The target is a CopC domain-containing protein from the Terrabacteria group. The binder, an antibody Fv, meets it at a patch of β-strand surface and the neighboring loops.

Target sequence: MWLGLTPPAGAHAFLSGSDPAPEAVLDDLPGAVRLSFSEPVEVNASLFKVYPLAADDDLLRLKAAAGQLVSRVLRQRGDEDQRADAGVAADRGASSEIQILLKEGLAPGPYVVMWRVLSVDTHVTEGFFVFIVQPAGEE

Starting antibody: VH: EVQLQQSGAELVKPGASVKLSCTASGFTITDHFIHWVKQRPEQGLEWIGRIHLELDYIKYDPKFQGKATITADTSSNSAYLQLSSLTSEDTAVYYCSRTGDTGSLAYWGQGTLVTVSA VL: DIQMTQSPSSLSASLGGKVTITCKASQDIRRSLAWYQHKPGKGPRLLIHYASSLEPGIPSRFSGSGSGRDYSFSISNLEPEDIATYYCLQLRGVSTFGGGTKLEIK

Co-folded model of the target and the binder:
């Protein structure tokens, strides 16, 4: 993960924006997660997933749990029933803008957005962030 | 040590098909990009396409769509180039190559000569 | 698709001299470009990656530069072993070789 520095040699694709923003606290589940990358990514050779996380009031523990989950499931096939997403919107080429559709009826709580993306110059990068949807009647 | 060993020279007739192999040693072929490159003396080097099995990725130069089929096989640790409907334009040396850490084609097989002759 | 225009198509130069070869891309390739040496009967040899980075084991008399659409490759202190054809390769999307430059040393 690069901390605002220029990427190394080669045009790696890094997350340059998102909605929800990383660590956002929302009142309602969005219909989709939108990601913007610094380079176009090959959609059909990239992985994008959203998973629910177990509730935790400590953001650092939540992010650690998210990272552990990502390492287990990011490349897992056949996990559609465990995911909170319904896949990416139909764009089969290279794009710097990605829309991940969310399932209907999702519960409030924390979620992890995760990816492994292949840039158009064939560099692989991975990343994740969490966002939180507050239960009704809580602050 | 990273090595790519290509199959032997082919003499084939127009209209036939041929399948060339590229066997990896010192690495697992499915974890890397494998490229195919065509070389004709008067035409220079032409990029055909690349495959990465783990990423579920194949890309071709449009000029080779329908002519070339790139596959790879984990059990043999090999990549393959199949050329169909051969013509004299397909007479060339064909190279396989693996990318290095920087994404450039750093490791090369020895090449396979394909001669298409009536 | 990205087109690569390599110039010149052939060169003749003296031992100990210097030559420069250029590649121009049809659009910005963000330095995603490599330079190769190709001799008859052998596979291509990677000399320079990412426009200017010298590969391990390649003599420093080889160099590359450029950004955006415009790239240059130079050989100084030419030696007989440098007789070859040289190519650029851009690596974004559908990869594209330049047309090549045959180098002769007189």
């Amino acid at each position: 993960m690069w901390l605002g520095l220029t990427p190394p040699a080669g045009a790696h694709a890094f997350l340059s924006g998102s909605d929800p923003a990383p660590e956002a606290v929302l009142d309602d589940l969005p219909g989709a997660v939108r990601l913007s990358f610094s380079e176009p990514v090959e959609v059909n050779a990239s992985l994008f997933k959203v998973y629910p996380l177990a509730a935790d009031d400590d953001l650092l523990r939540l992010k650690a749990a998210a990272g552990q989950l990502v390492s287990r499931v990011l490349r897992q096939r056949g996990d559609e029933d465990q995911r909170a997403d319904a896949g990416v919107a139909a764009d089969r080429g290279a794009s710097s803008e990605i829309q991940i559709l969310l399932k209907e009826g999702l519960a409030p709580g924390p979620y992890v957005v995760m990816w492994r993306v292949l840039s158009v110059d064939t560099h692989v990068t991975e990343g994740f962030f969490v966002f939180i949807v507050q239960p009704a009647g809580e602050e | 040590e990273v090595q790519l060993q290509q199959s032997g020279a082919e003499l084939v007739k127009p209209g036939a098909s041929v399948k060339l192999s590229c066997t990896a040693s010192g690495f697992t072929i499915t974890d890397h990009f494998i490229h195919w490159v065509k070389q004709r003396p008067e035409q220079g080097l032409e990029w055909i396409g690349r495959i990465h099995l783990e990423l579920d990725y194949i890309k071709y130069d449009p000029k080779f769509q329908g002519k070339a089929t790139i596959t790879a096989d984990t059990s043999s640790n090999s990549a393959y180039l199949q050329l169909s409907s051969l013509t004299s334009e397909d007479t060339a040396v064909y190279y396989c190559s693996r990318t290095g850490d920087t994404g450039s084609l750093a490791y090369w097989g020895q090449g396979t000569l394909v001669t298409v002759s009536a | 698709d990205i087109q690569m225009t390599q110039s010149p198509s052939s060169l003749s130069a003296s031992l100990g001299g210097k030559v420069t070869i250029t590649c121009k891309a049809s659009q910005d390739i963000r330095r995603s470009l490599a330079w190769y040496q190709h001799k008859p009967g052998k596979g291509p040899r990677l000399l320079i990656h990412y426009a200017s980075s010298l590969e391990p084991g390649i003599p420093s008399r080889f160099s590359g530069s450029g950004s955006g659409r415009d790239y240059s490759f130079s050989i100084s202190n030419l030696e007989p072993e440098d007789i070859a054809t040289y190519y650029c390769l851009q690596l974004r999307g559908v990869s594209t070789f330049g047309g090549g430059t045959k180098l002769e040393i007189k």

Numbering is sequential along each chain. The target's site combines nonpolar L118 and V120, polar T122 and H123, acidic E39, E42 and D121, and basic R116. All structures and binding outcomes here are computed predictions, not measurements.

## Design 1

Light-chain R30 and R92 both form salt bridges with target E39. What happens with R30F and R92V together?

Prediction: The pair is predicted to destabilize the complex greatly, and no reliable binding geometry emerges. Leaving an acidic residue without either positive partner is a plausible cause, though the two effects cannot be separated.

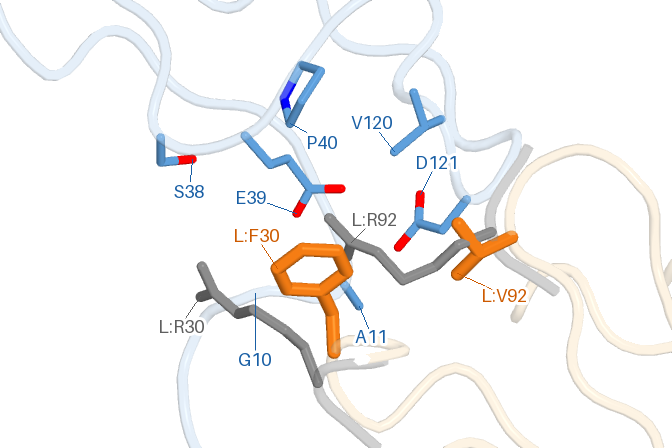
Light-chain R30F and R92V near target S38, E39 and V120, with old side chains gray, new ones orange and target residues blue. Each close-up shows one of several predicted models, with close polar atoms joined by dashes; some don't hold up in repeat predictions, and the text doesn't count them.

## Design 2

Light-chain L91 only grazes target V120 and D121. How does L91N fare?

Prediction: It scores above the starting antibody and becomes the parent for further mutations. N91 hydrogen bonds to target T122 and the backbone of D121. An amide probably suits this polar spot because it can donate and accept hydrogen bonds, which leucine's side chain cannot.

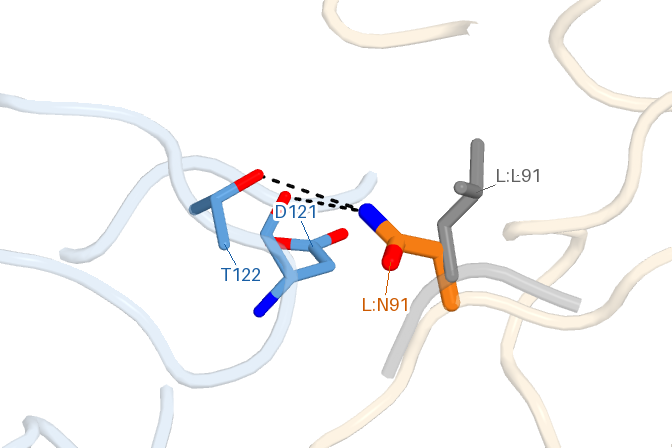
Light-chain L91N beside target D121 and T122.

## Design 3

Heavy-chain T102 brushes target H123, while heavy-chain G103 has no lasting contact. What do T102E and G103K do?

Prediction: They bring a predicted gain, and both are kept. E102 still only brushes the target, but K103 rests against target T122 and H123. Lysine's long side chain may cover surface that glycine cannot reach, although neither mutation is tested alone.

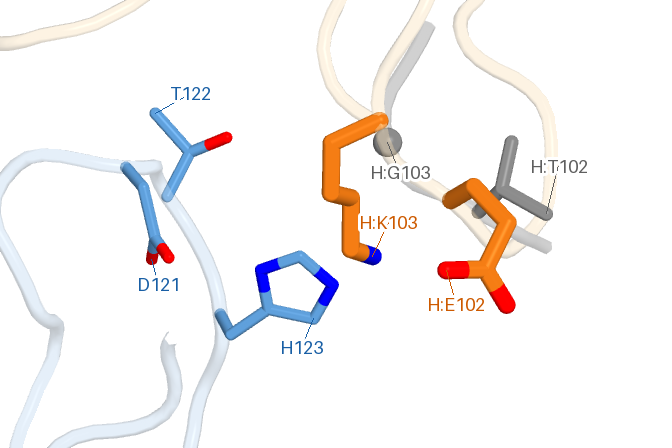
Heavy-chain T102E and G103K with target D121, T122 and H123.

## Design 4

Heavy-chain G100 makes no consistent contact, and light-chain R92 pairs with target E39. What follows from heavy-chain G100S plus light-chain R92Y?

Prediction: This design comes out ahead in the prediction and is the new parent. Y92 lies against target E39 and V120, S100 has no regular partner, and heavy-chain E102 gains a backbone hydrogen bond to target H123. The ring's packing may outweigh the lost salt bridge, or serine may steady its loop.

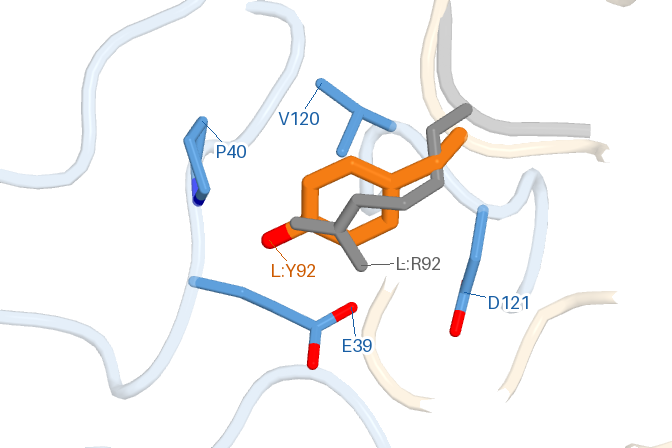
Light-chain R92Y among target E39, P40, V120 and D121.

## Design 5

Heavy-chain Y57, in CDR-H2, lies across target E42, A45 and L118. How does Y57I compare with the parent?

Prediction: It scores far below the parent. I57 keeps A45 and L118 but misses E42. Heavy-chain E54, L55 and E102 also lose their respective links to target R116, V124 and H123, suggesting that the large ring helps seat the heavy chain.

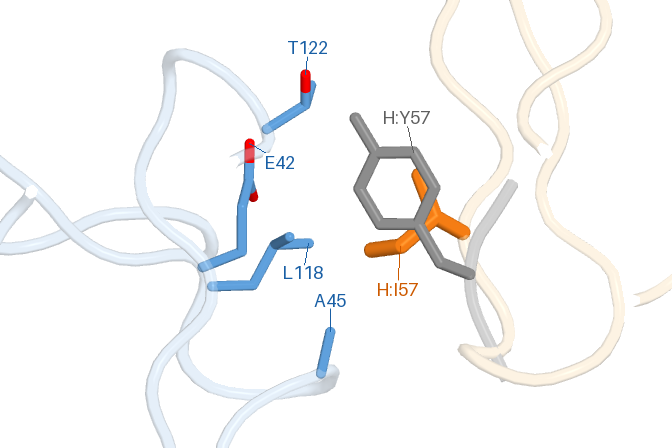
Heavy-chain Y57I with target E42, A45 and L118.

## Design 6

Heavy-chain D101 skims target H123, and light-chain R30 now hydrogen bonds to the backbone of target S38. What is the effect of D101I with R30T?

Prediction: The combination is predicted to be harmful. I101 remains marginal, T30 falls out of contact, and light-chain Y92 loses target E39. Threonine is probably too short to replace arginine here, though D101I may contribute.

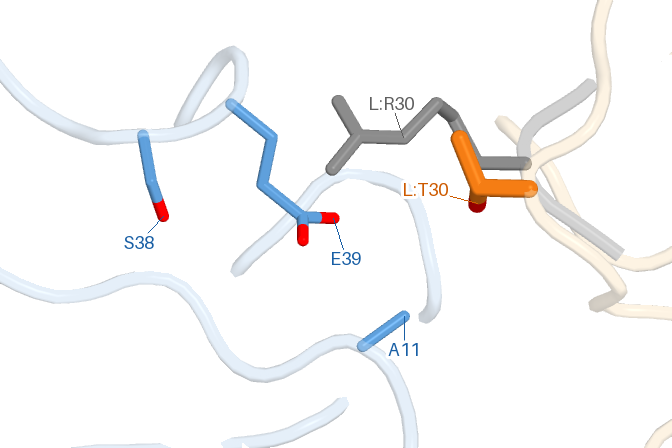
Light-chain R30T near target A11, S38 and E39.

## Design 7

The parent's heavy-chain Y57 covers target E42, A45 and L118. What about Y57L?

Prediction: The result is a large predicted loss, and the antibody cannot be placed with confidence. There are no contacts to interpret, but leucine, like isoleucine, may lack the reach and flat face of tyrosine.

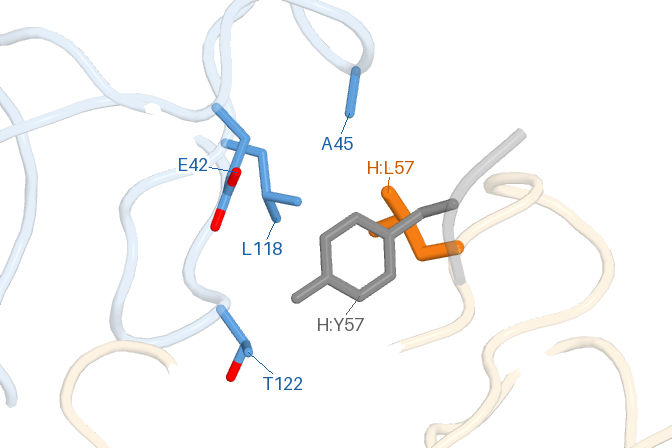
Heavy-chain Y57L with target E42, A45, L118 and T122.

## Design 8

Heavy-chain K59 forms a salt bridge with target E42, while light-chain Y92 contacts target E39 and V120. Where do K59F and Y92L leave the design?

Prediction: It comes out far behind in the prediction. F59 holds no contact, L92 shifts to target V120 and D121, and light-chain R30 loses its bond to target S38. Giving up contacts with both glutamates may explain the drop.

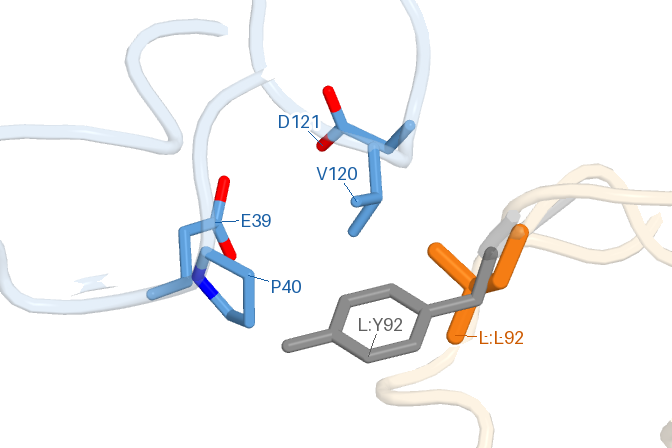
Light-chain Y92L beside target E39, V120 and D121.

## Design 9

Light-chain Y50, in CDR-L2, has no persistent target contact in the parent. What does Y50S do?

Prediction: It is predicted to be harmless, scoring about level with the parent, and is not adopted. S50 also lacks a regular partner, so side-chain size seems to matter little here.

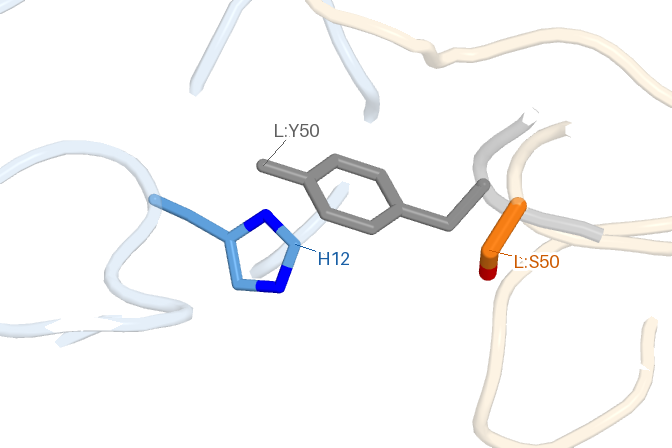
Light-chain Y50S with target H12.

## Design 10

Heavy-chain L55 sits against target L118 and V124, and light-chain Y92 against target E39 and V120. How do L55V and Y92W perform?

Prediction: They are predicted to be very harmful. W92 spreads over target E39, P40, V120 and D121, and heavy-chain D56 gains a salt bridge with target R77. However, V55 only grazes the target, and light-chain R30 releases target S38. Valine may be too short, or tryptophan's bulk may displace its neighbors.

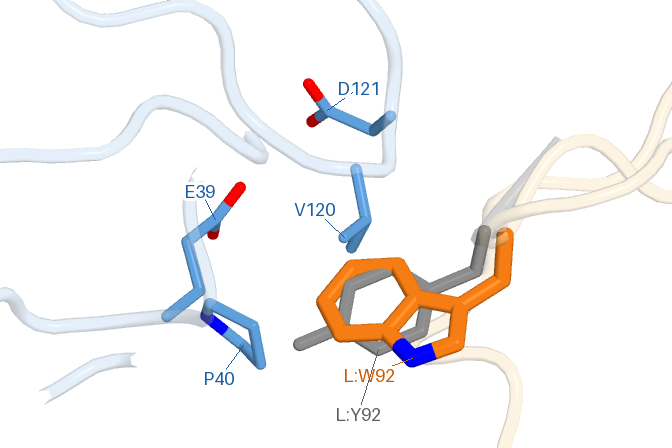
Light-chain Y92W among target E39, P40, V120 and D121.

## Design 11

Heavy-chain F33 presses on target L118 and T122, and heavy-chain E102 has a backbone hydrogen bond to target H123. What comes of F33R with E102L?

Prediction: The design scores far below the parent and yields no trustworthy arrangement of the complex. Placing a charge against nonpolar L118 is a likely cost, but E102L could share the blame.

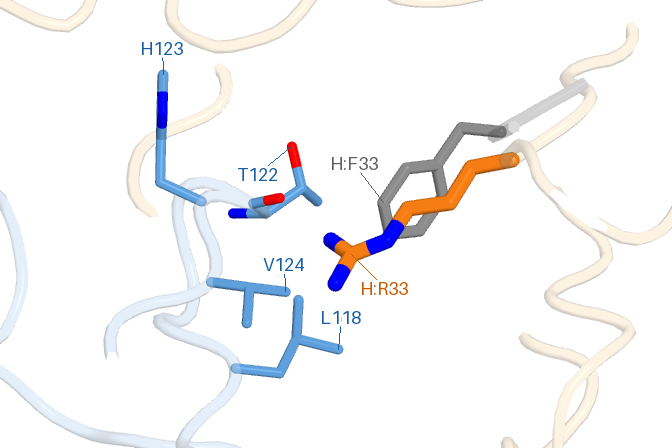
Heavy-chain F33R, laid onto the parent's pose, with target L118, T122, H123 and V124.

## Design 12

Heavy-chain L55 contacts target L118 and V124, while light-chain S32 lightly touches target D121. What happens with L55S and S32V?

Prediction: A large predicted loss follows. V32 settles against D121, light-chain Y50 reaches target A9 and G10, and light-chain Y92 hydrogen bonds to target E39. Yet S55 merely brushes target A45, and hydrogen bonds from heavy-chain E102 and light-chain R30 and N91 to target H123, S38 and D121 disappear. Small, polar serine probably leaves the nonpolar strand patch uncovered.

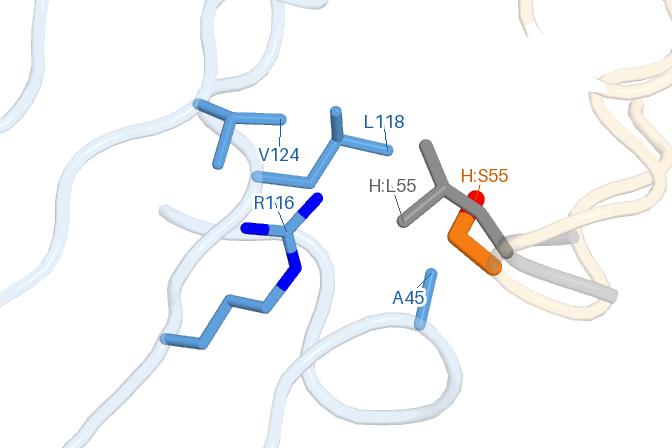
Heavy-chain L55S near target A45, R116, L118 and V124.

## Design 13

Heavy-chain D101 just reaches target H123, and light-chain Y92 rests on target E39 and V120. How does D101Y with Y92H fare?

Prediction: The pair is predicted to destabilize the complex severely. Y101 remains peripheral, H92 keeps V120 but trades E39 for packing and a hydrogen bond with target D121, and heavy-chain E102 loses its bond to H123. Histidine's smaller ring may fit less well, though the contacts do not explain so large a drop.

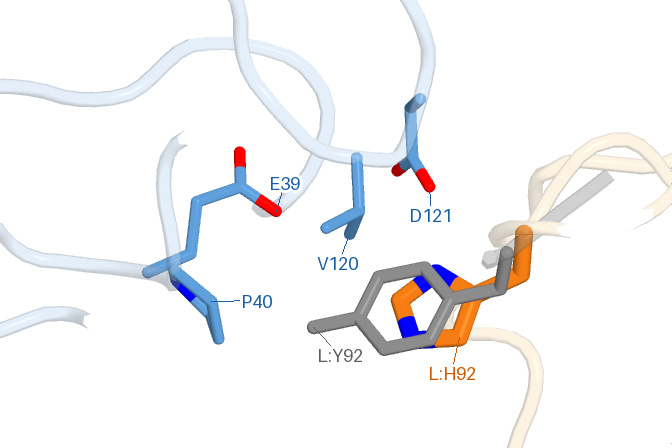
Light-chain Y92H beside target E39, V120 and D121.

## Design 14

Heavy-chain E54 forms salt bridges with target R75 and R116, and light-chain Y92 touches target E39 and V120. What if E54Q accompanies Y92H?

Prediction: This design comes out behind the parent in the prediction. Q54 loses contact, presumably because a neutral amide cannot pair with arginines as a carboxylate does. H92 again swaps E39 for target D121, heavy-chain E102 loses its hydrogen bond, and light-chain Y50 picks up target A9. Either mutation could be responsible.

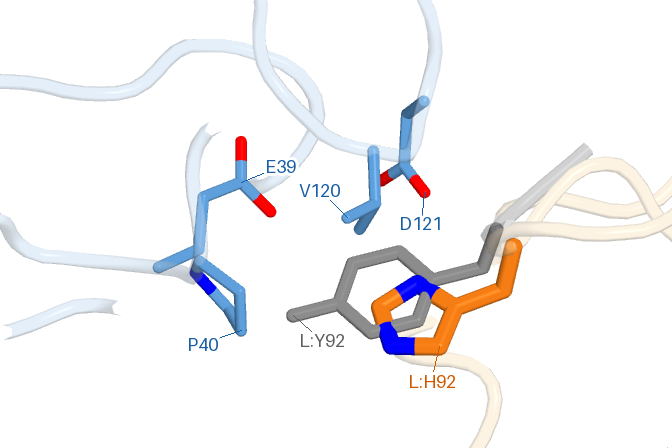
Light-chain Y92H with target E39, P40, V120 and D121.

## What the predictions favor

Design 4 is the best overall, scoring far above the start with a confidently modelled interface. It carries light-chain L91N and R92Y and heavy-chain G100S, T102E and G103K.

Final antibody: VH: EVQLQQSGAELVKPGASVKLSCTASGFTITDHFIHWVKQRPEQGLEWIGRIHLELDYIKYDPKFQGKATITADTSSNSAYLQLSSLTSEDTAVYYCSRTSDEKSLAYWGQGTLVTVSA VL: DIQMTQSPSSLSASLGGKVTITCKASQDIRRSLAWYQHKPGKGPRLLIHYASSLEPGIPSRFSGSGSGRDYSFSISNLEPEDIATYYCLQNYGVSTFGGGTKLEIK

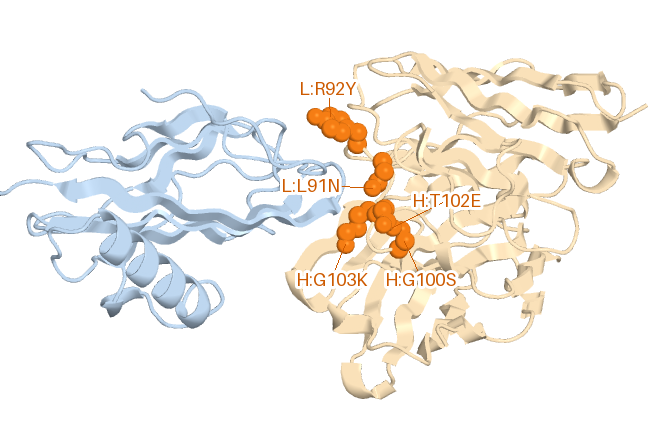
The whole final complex, with the target pale blue, the binder pale orange and side chains that differ from the start as orange spheres.

The predictions favor large nonpolar or aromatic side chains around target L118, supplied by heavy-chain F33, L55 and Y57. Complementary charges flank them: heavy-chain E54 meets target R75 and R116, and heavy-chain K59 meets target E42.

Along target V120 to H123, they favor hydrogen bonds from the light-chain N91 amide, the light-chain G93 backbone and heavy-chain E102, plus packing by the long heavy-chain K103. Near target S38 and E39, the preferred pairing is light-chain R30, a far-reaching hydrogen bond donor, with the ring of light-chain Y92.

Single mutations give the clearest evidence, supporting light-chain N91 and heavy-chain Y57 and showing tolerance at light-chain position 50. The predictions argue against replacing heavy-chain Y57 with leucine or isoleucine. Paired mutations also suggest avoiding a smaller residue at heavy-chain 55, a charge at heavy-chain 33, and removal of the flanking charges. Added contacts bring no predicted benefit in the designs that also surrender the packing of heavy-chain L55.